Substitutions in a nanobody directed at a YCII-related domain-containing protein

Target, a YCII-related domain-containing protein from Actinomycetota: MPQAGKSHLVIMFTVGPDDVAEGDRIFASHGEFMKGHPREGDVALLGYSVSKGPELSNPMDANSEPTGNTTFVVDEYYESPAGITRHWQDTTENWPEMSSSAPAWFAKATIVTLHNGTVVQAL

Starting nanobody (numbered sequentially along the chain, as is the target): EVQLVESGGGLVQAGDSLRLSCTASGRIKNNDAVAWFRQAPGKEREFVSVILWSNGRTDYADSVRGRFSISADSAKNTVYLQMNSLKPEDTAVYYCAVGPALFPLALLRSSWYVHWGQGTQVTVSS

A model of the two together, with the target as the first chain:
């Protein structure tokens, strides 16, 4: 886990059941694309994961009924804000899905983002 | 589903102003961006301006910066493009488009936008 003071990009995508399989495909492609990001220096990618799970009817109650939707969470940690800037440049120029399936899938999702986070607590 | 209708185009002389409107039927989401693109005959569609629905942040192509202004009226579900100091090279069909405001540099690319209007013609004579 990255240390306090490092940069954090988080994007949460919630989609209906008919769109889960396309999400799986898109984020598999994204994972391959992310392997090209530098792992050292000021722009370094420090950590990357995509997780998914059911959306719950009451976000404050882990035992509440599922809504039927699925949430994907993209977590990206960087050495500094320069890593996030480089990520957007690389995504726009080098991730094939940007010019094909990704925009349409994103338009179906409910999205919450932390574009320019700073890690304030870490263990 | 979002449907977009542009209006306000016309024939004007160089130096004139025009205001384009783009009215959406259906919901524009908080995380959406609304953009104007334009296409002159024989040319590719080019970025003009964008506004983020959630916070009203804007950006412009260098060729129109300082002359064009984009704004939104969320109560009317409408985005405007105020075009001042028009030049013959501004002659084009102007299109309104909606897409996710997720990747900053993607907002300049027409391939990023999912919903498009039919376009409105702007002709600037010298």
């Amino acid at each position: 886990m990255p240390q306090a003071g490092k940069s954090h990009l988080v994007i949460m995508f919630t989609v209906g059941p008919d769109d889960v399989a396309e999400g799986d495909r898109i984020f598999a492609s994204h994972g391959e694309f992310m392997k090209g990001h530098p792992r050292e220096g000021d722009v370094a990618l420090l950590g990357y994961s995509v997780s998914k799970g059911p959306e719950l009817s009451n976000p404050m109650d882990a035992n509440s009924e599922p809504t039927g939707n699925t949430t994907f969470v993209v977590d990206e940690y960087y050495e500094s804000p320069a890593g996030i800037t480089r990520h957007w440049q690389d995504t726009t120029e080098n991730w094939p899905e940007m010019s094909s399936s990704a925009p349409a899938w994103f338009a179906k999702a409910t999205i919450v983002t932390l574009h320019n986070g700073t890690v304030v607590q870490a263990l | 589903e979002v449907q977009l209708v542009e209006s306000g185009g016309g024939l004007v002389q160089a130096g004139d102003s025009l205001r384009l409107s783009c009215t959406a039927s259906g919901r524009i989401k908080n995380n959406d961006a609304v953009a104007w693109f334009r296409q002159a005959p024989g040319k590719e569609r080019e970025f003009v301006s964008v506004i983020l629905w959630s916070n009203g942040r804007t950006d412009y192509a260098d060729s129109v910066r300082g002359r064009f202004s984009i704004s939104a009226d969320s109560a009317k579900n409408t985005v405007y493009l105020q075009m001042n100091s028009l030049k013959p090279e501004d002659t084009a069909v102007y299109y309104c488009a909606v897409g996710p405001a997720l990747f900053p540099l993607a907002l300049l690319r027409s391939s990023w936008y999912v919903h498009w209007g039919q376009g409105t013609q702007v002709t600037v004579s010298s």

All structures and binding changes described here are computed predictions, not experimental measurements.

Variant 1. Pro104Asn, in the nanobody's CDR3, is predicted to weaken binding relative to the starting design. Pro104 has no persistent contact with the target, yet with Asn in its place the complex can no longer be modelled reliably. Lost contacts at this position therefore cannot explain the result, and an effect on the shape of the loop is only a possibility. The starting design remains the incumbent.

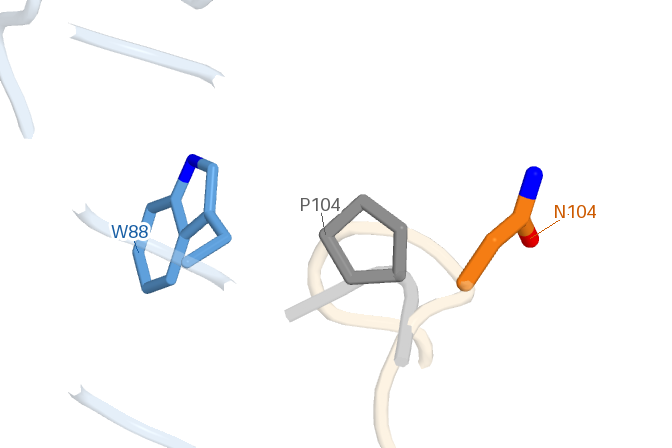
Pro104Asn near target Trp88, with the old side chain in gray, the new one in orange and target residues in blue, as in all the close-ups. Throughout, dashed lines are the polar contacts of just the one model drawn; only those that persist from model to model count as bonds in the text.

Variant 2. With Ala101Ser, Phe103Trp and Leu105Gln together in CDR3, the nanobody is predicted to bind far more tightly. Phe103 lies against the target's helical residues Trp88, Thr91, Met98 and Phe106. Trp keeps these contacts and adds a hydrogen bond to target Thr92, plausibly because it combines a broad aromatic face with a ring NH that Phe lacks. Leu105 touches target Gln89 and Thr92, whereas Gln105 touches only Thr92, a polar neighbor that may suit an amide. Neither Ala nor Ser at 101 engages the target consistently. Elsewhere, binder Trp112 gains target Ala102, while binder Leu102 and Val114 lose target Phe13 and Ala107, respectively. The share of each substitution in the gain is unresolved, and all three pass into the new incumbent.

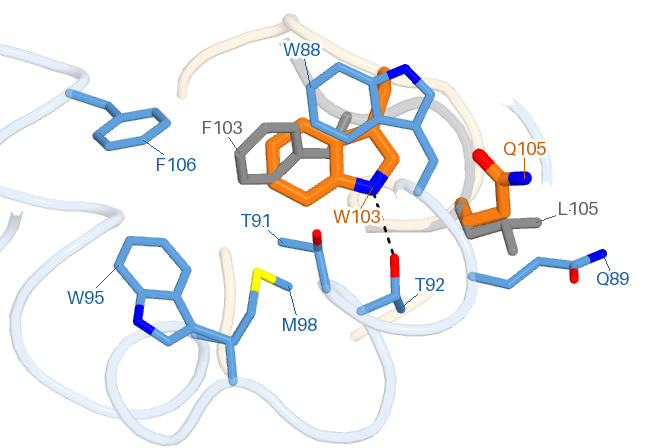
Phe103Trp and Leu105Gln with target Trp88, Gln89, Thr91, Thr92, Trp95, Met98 and Phe106.

Variant 3. The CDR3 combination of Leu102Phe, Trp103Gln and Trp112Thr scores far below the incumbent and yields no dependable model of the complex. In the incumbent, Leu102 rests on target Trp88 and Phe106, and its backbone forms a hydrogen bond with target His115. Trp103 fills the adjoining site, and Trp112 covers target Met98, Ala102, Pro103 and Phe106. Exchanging both tryptophans for smaller polar residues probably removes much of the nonpolar surface that meets the target, although Phe102 may also fit poorly. The set is discarded.

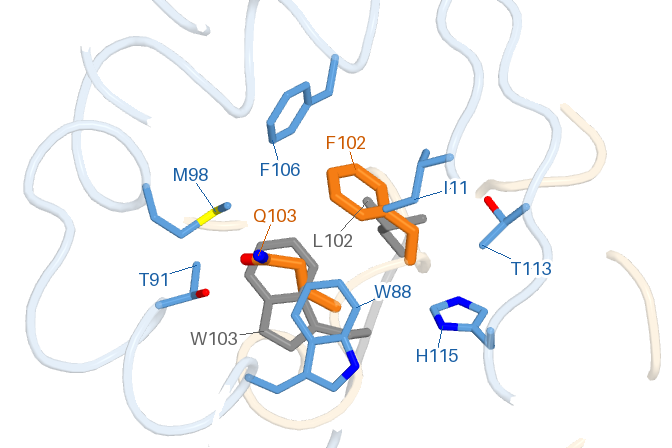
Leu102Phe and Trp103Gln with target Ile11, Trp88, Thr91, Met98, Phe106, Thr113 and His115.

Variant 4. Asp32Leu, in CDR1, is predicted to be harmless but to bring no clear gain. Asp32 makes no lasting contact, whereas Leu reaches target Ala107, a reasonable partner for an aliphatic side chain. Nearby, binder Lys29 and Asn31 gain hydrogen bonds to the backbone of target Lys108 and Ala109, respectively. In CDR3, Leu102 recovers target Phe13 and Trp112 loses target Ala102. The added contacts do not translate into a better outcome, and the incumbent keeps Asp32.

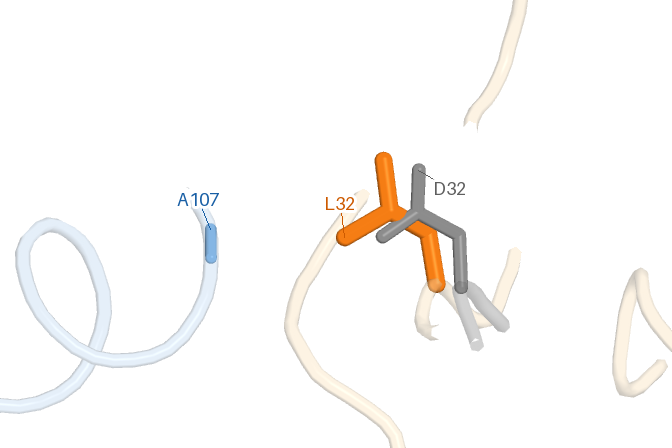
Asp32Leu with target Ala107.

Variant 5. Ser111Asp, in CDR3, is computed to be favorable. Both Ser and Asp lie against target Ser99, so the direct contact does not explain the improvement. The differences appear at other binder residues: Arg109 gains target Met98, and Leu102 regains target Phe13. One possible reading is that a short, negatively charged side chain helps to position the nearby Arg109 and settle the loop. This variant becomes the incumbent.

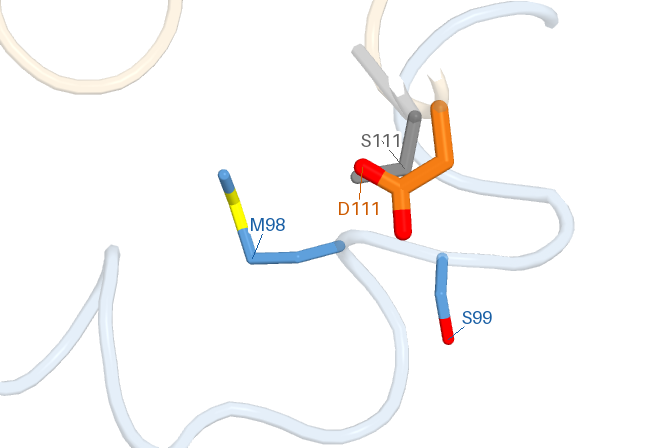
Ser111Asp with target Met98 and Ser99.

Variant 6. Trp103Met is predicted to weaken binding greatly. No reliable bound arrangement emerges once the indole is removed from its site among target Trp88, Thr91, Met98 and Phe106. Met is hydrophobic, but it is slim and flexible and cannot reproduce the ring's hydrogen bond to target Thr92. Nonpolar character alone thus seems insufficient here, and Trp103 stays.

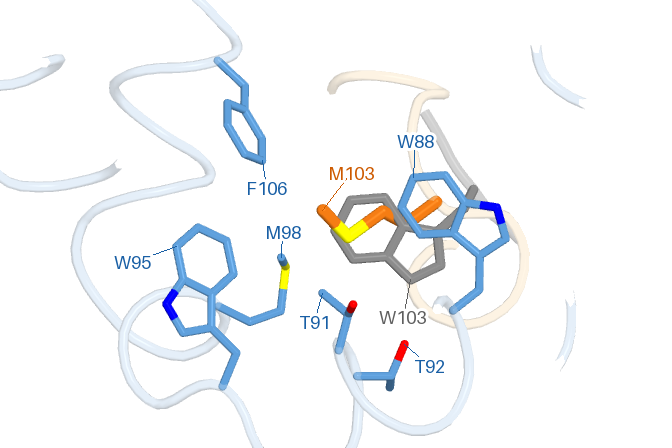
Trp103Met with target Trp88, Thr91, Thr92, Trp95, Met98 and Phe106.

Variant 7. Leu102His is computed to be highly unfavorable, leaving the nanobody's placement uncertain. In the incumbent, Leu102 sits where the target's strand residues Phe13 and Thr113 meet its helical residues Trp88 and Phe106. The backbone hydrogen bond to target His115 is in principle open to either residue, which points to the side chain as the cause. A flat, polar imidazole is probably a poor match in shape and chemistry for this largely hydrophobic site. Leu102 is retained.

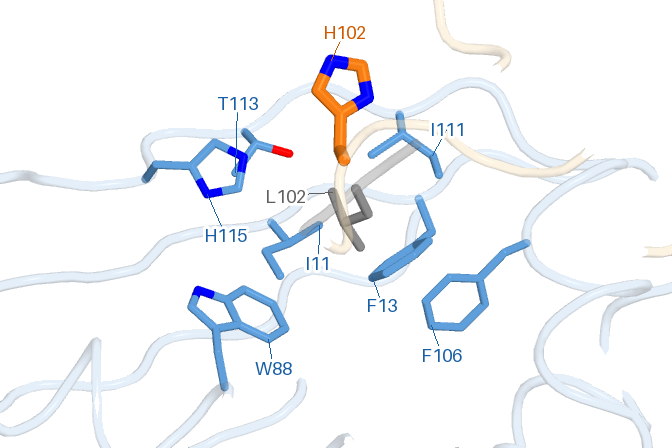
Leu102His, with the variant superimposed on the earlier design's pose, among target Ile11, Phe13, Trp88, Phe106, Ile111, Thr113 and His115.

Variant 8. When the substitution is Val114Phe, in CDR3, the nanobody is predicted to bind much more weakly. Val114 makes a modest contact with target Pro103 on the helical surface, and the Phe variant cannot be positioned on the target with any certainty. Since both residues are hydrophobic, the likelier problem is a bulky, rigid ring that crowds the helix or disturbs the binder's own loop. The incumbent is unchanged.

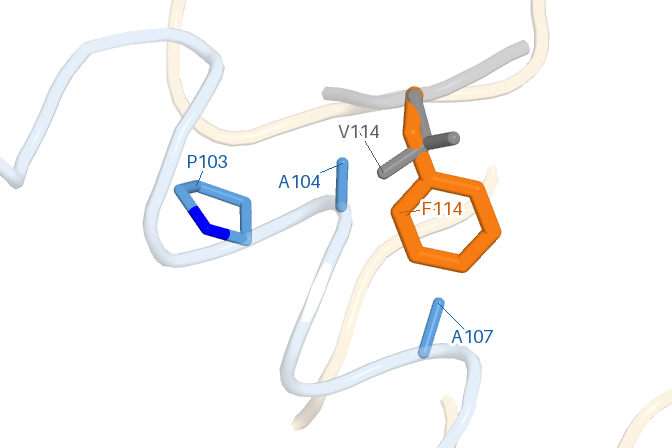
Val114Phe with target Pro103, Ala104 and Ala107.

Variant 9. Trp103Ser scores far below the incumbent, and no trustworthy complex is obtained. Ser can donate a hydrogen bond, but it is probably too short to reach target Thr92 as Trp does, and it would leave the space among target Trp88, Thr91, Met98 and Phe106 mostly empty. Taken with the Met result, this suggests that the site calls for a large aromatic ring. Trp103 is again kept.

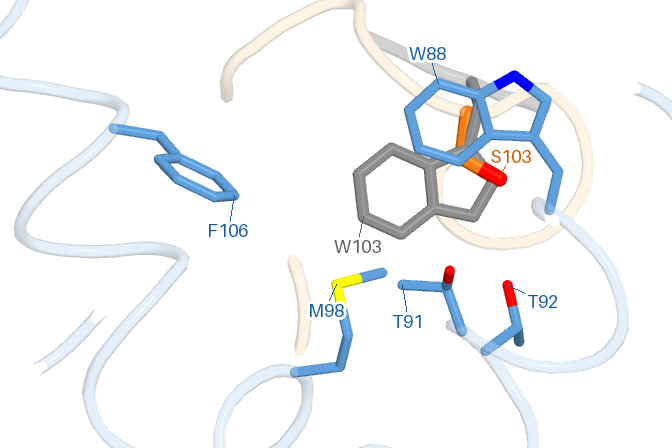
Trp103Ser with target Trp88, Thr91, Thr92, Met98 and Phe106.

Variant 10. Together, Trp112Leu and Val114Ala are predicted to be very harmful. Trp112 spans target Met98, Ala102, Pro103 and Phe106, and Val114 adds to the cover over Pro103. Both replacements remain nonpolar but are smaller, and the modelled binding mode becomes unreliable. Reduced coverage of the helical surface is a plausible cause. Trp112 has the broader footprint, but the two effects cannot be separated, and neither substitution is adopted.

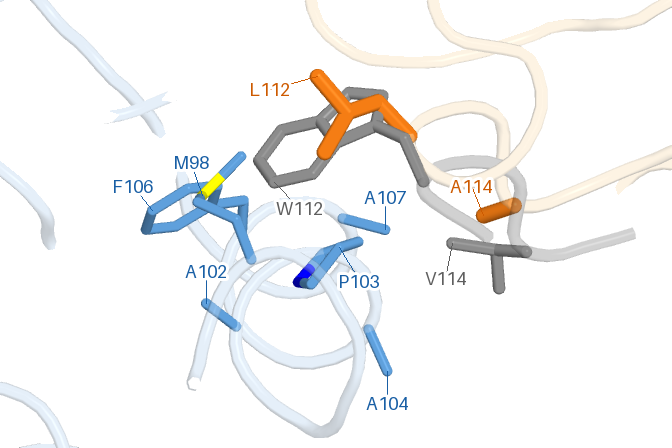
Trp112Leu and Val114Ala with target Met98, Ala102, Pro103, Ala104, Phe106 and Ala107.

Variant 11. Combining Leu102Ile, Arg109Phe and Asp111Glu in CDR3 is predicted to weaken binding sharply. Ile102 preserves the backbone hydrogen bond to target His115 and the contact with Phe106, and it reaches target Ile111, but it gives up target Phe13, Trp88 and Thr113. Branching closer to the backbone may keep it from filling the site as Leu does. Arg109 forms a hydrogen bond with the backbone of target Thr92 and lies along Thr92 and Met98, whereas Phe retains only the packing against Thr92. Glu111 leaves target Ser99 and merely grazes target Pro103, and binder Gln105 loses target Thr92. With losses so widespread, no single substitution can be blamed, and the incumbent stands.

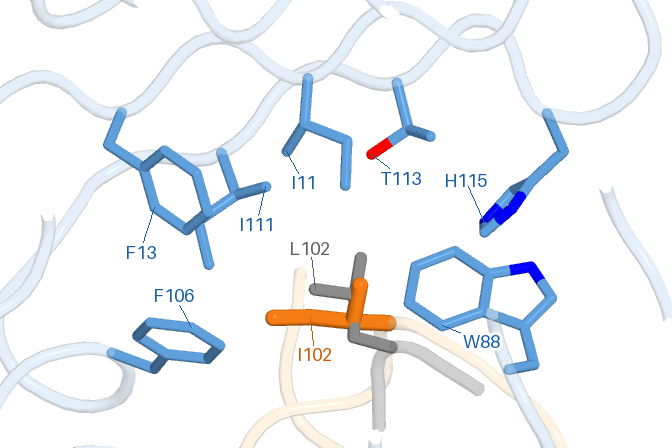
Leu102Ile with target Ile11, Phe13, Trp88, Phe106, Ile111, Thr113 and His115.

Variant 12. Asp111Arg is computed to be unfavorable. Arg still touches target Ser99, but binder Arg109 loses the contact with target Met98 that appeared when Asp111 was introduced. A second positive charge close to Arg109 may displace it, which would fit the idea that Asp111 acts through its neighbor. Asp111 is retained.

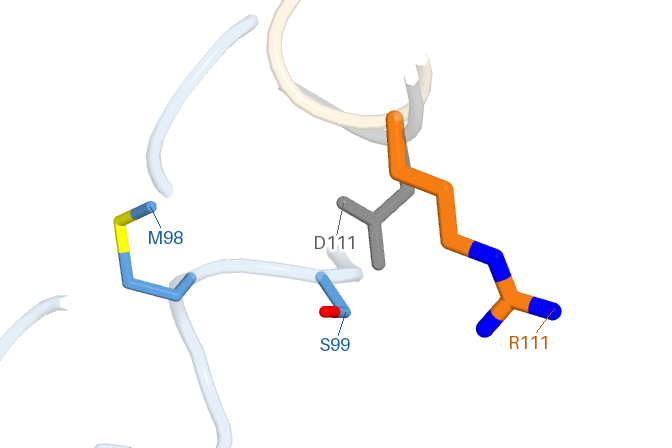
Asp111Arg with target Met98 and Ser99.

Variant 13. A nanobody carrying Asn31Ser in CDR1, with Arg109Ile and Asp111Glu in CDR3, is predicted to bind more weakly. The faint contact between Asn31 and target Ile111 disappears with Ser. Ile109 stays against target Thr92 but, like Phe, lacks both the hydrogen bond to its backbone and the contact with target Met98. Glu111 keeps target Ser99 this time, while binder Leu102 loses target Phe13. A hydrophobic residue at 109 may be a poor partner for the target's backbone carbonyl, although both variants that test this also carry Glu111 and a further change. None of these substitutions is carried forward.

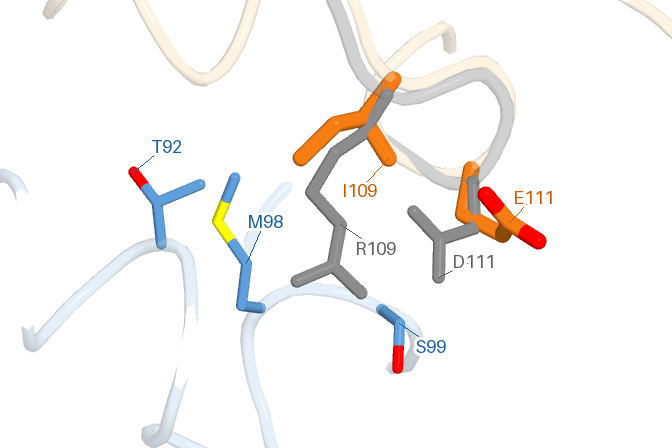
Arg109Ile and Asp111Glu with target Thr92, Met98 and Ser99.

Variant 14. The pairing of Asp32Leu in CDR1 with Pro104Asp in CDR3 is predicted to strengthen binding. Leu32 again reaches target Ala107, which Asp does not. Binder Lys29 gains a hydrogen bond to the backbone of target Lys108, and Asn31 gains hydrogen bonds to the backbone of target Phe106 and Ala109, drawing CDR1 onto the end of the helix. Asp104, like Pro, has no regular partner on the target, so any contribution from it is presumably indirect. Asp32Leu alone was neutral in a design that lacked Asp111, and Pro104Asp is not tested alone, so the gain belongs to the pair in this background. The earlier loss with Asn104 evidently does not mean that Pro is required. Both substitutions enter the incumbent.

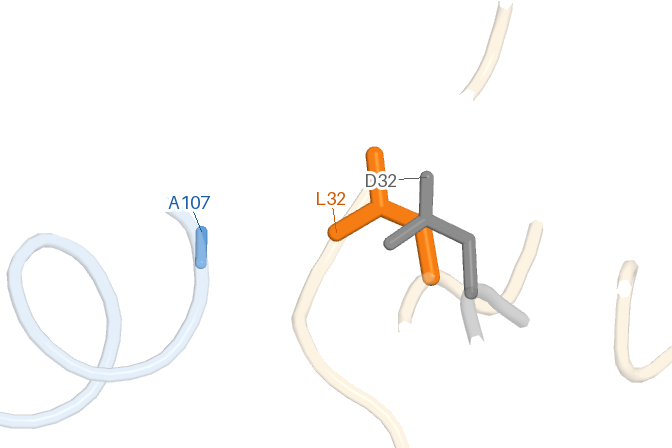
Asp32Leu with target Ala107.

Variant 15. With Arg109Lys and Val114Leu, the variant scores about level with the incumbent. Lys109 keeps the positive charge and the contact with target Thr92, but loses the backbone hydrogen bond and target Met98. Leu114 touches target Pro103 and Ala104 just as Val does, suggesting room for a slightly larger aliphatic residue. Binder Trp103 regains a contact with target Phe106 that is absent in the incumbent, while the newly acquired hydrogen bonds from Lys29 and Asn31 disappear. Those bonds and that of Arg109 therefore seem dispensable, unless their loss is offset. The incumbent is retained.

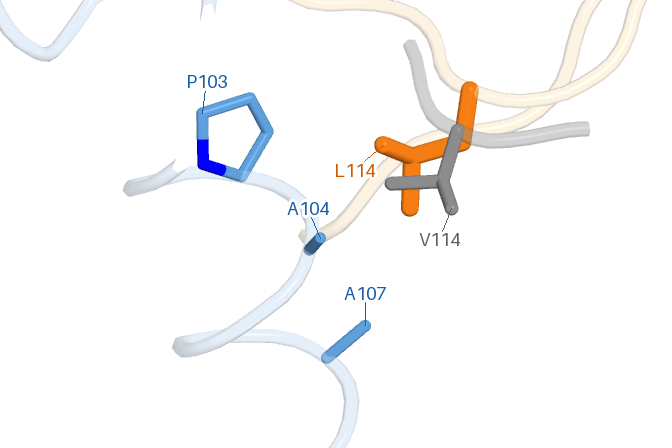
Val114Leu with target Pro103, Ala104 and Ala107.

The best design overall is variant 14, which carries Asp32Leu, Ala101Ser, Phe103Trp, Pro104Asp, Leu105Gln and Ser111Asp. Its interface is modelled with confidence, and it is predicted to bind far more tightly than the starting nanobody.

Final sequence: EVQLVESGGGLVQAGDSLRLSCTASGRIKNNLAVAWFRQAPGKEREFVSVILWSNGRTDYADSVRGRFSISADSAKNTVYLQMNSLKPEDTAVYYCAVGPSLWDQALLRSDWYVHWGQGTQVTVSS

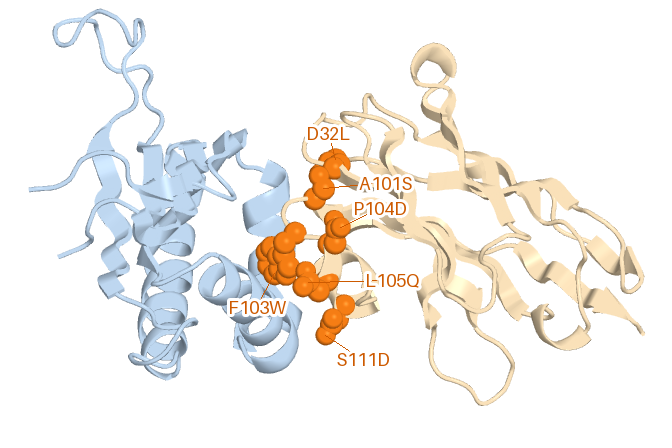
The whole final complex, with the target in pale blue, the nanobody in pale orange and the side chains that differ from the start as orange spheres.

For this target, the predictions favor a CDR3 that closely covers the hydrophobic surface around target Trp88, Met98, Pro103 and Phe106. The clearest preferences are Trp at binder position 103, where it also forms a hydrogen bond with target Thr92, and Leu at 102, which reaches target Ile11 and Phe13 while its backbone bonds to His115. Trp112 also appears important, although it is only ever replaced alongside other residues. Binder Pro100, never varied, lies on the same helical surface, and position 114 suits a medium aliphatic side chain such as Val or Leu.

Around this core, the predictions favor Asp at binder position 111 and, less certainly, Arg or Lys at 109 beside target Thr92. Ser101 and Gln105 are supported only in combination with Trp103. Likewise, Leu32, which sits on target Ala107 as Lys29 and Asn31 bond to the adjacent target backbone, is favored only together with Asp104. The substitutions to avoid are Met or Ser at 103, His at 102, Phe at 114, Arg at 111 and, at least in the starting background, Asn at 104. Combinations that shrink Trp112, put Phe or Ile at 102, or make 109 hydrophobic are also computed to be unfavorable.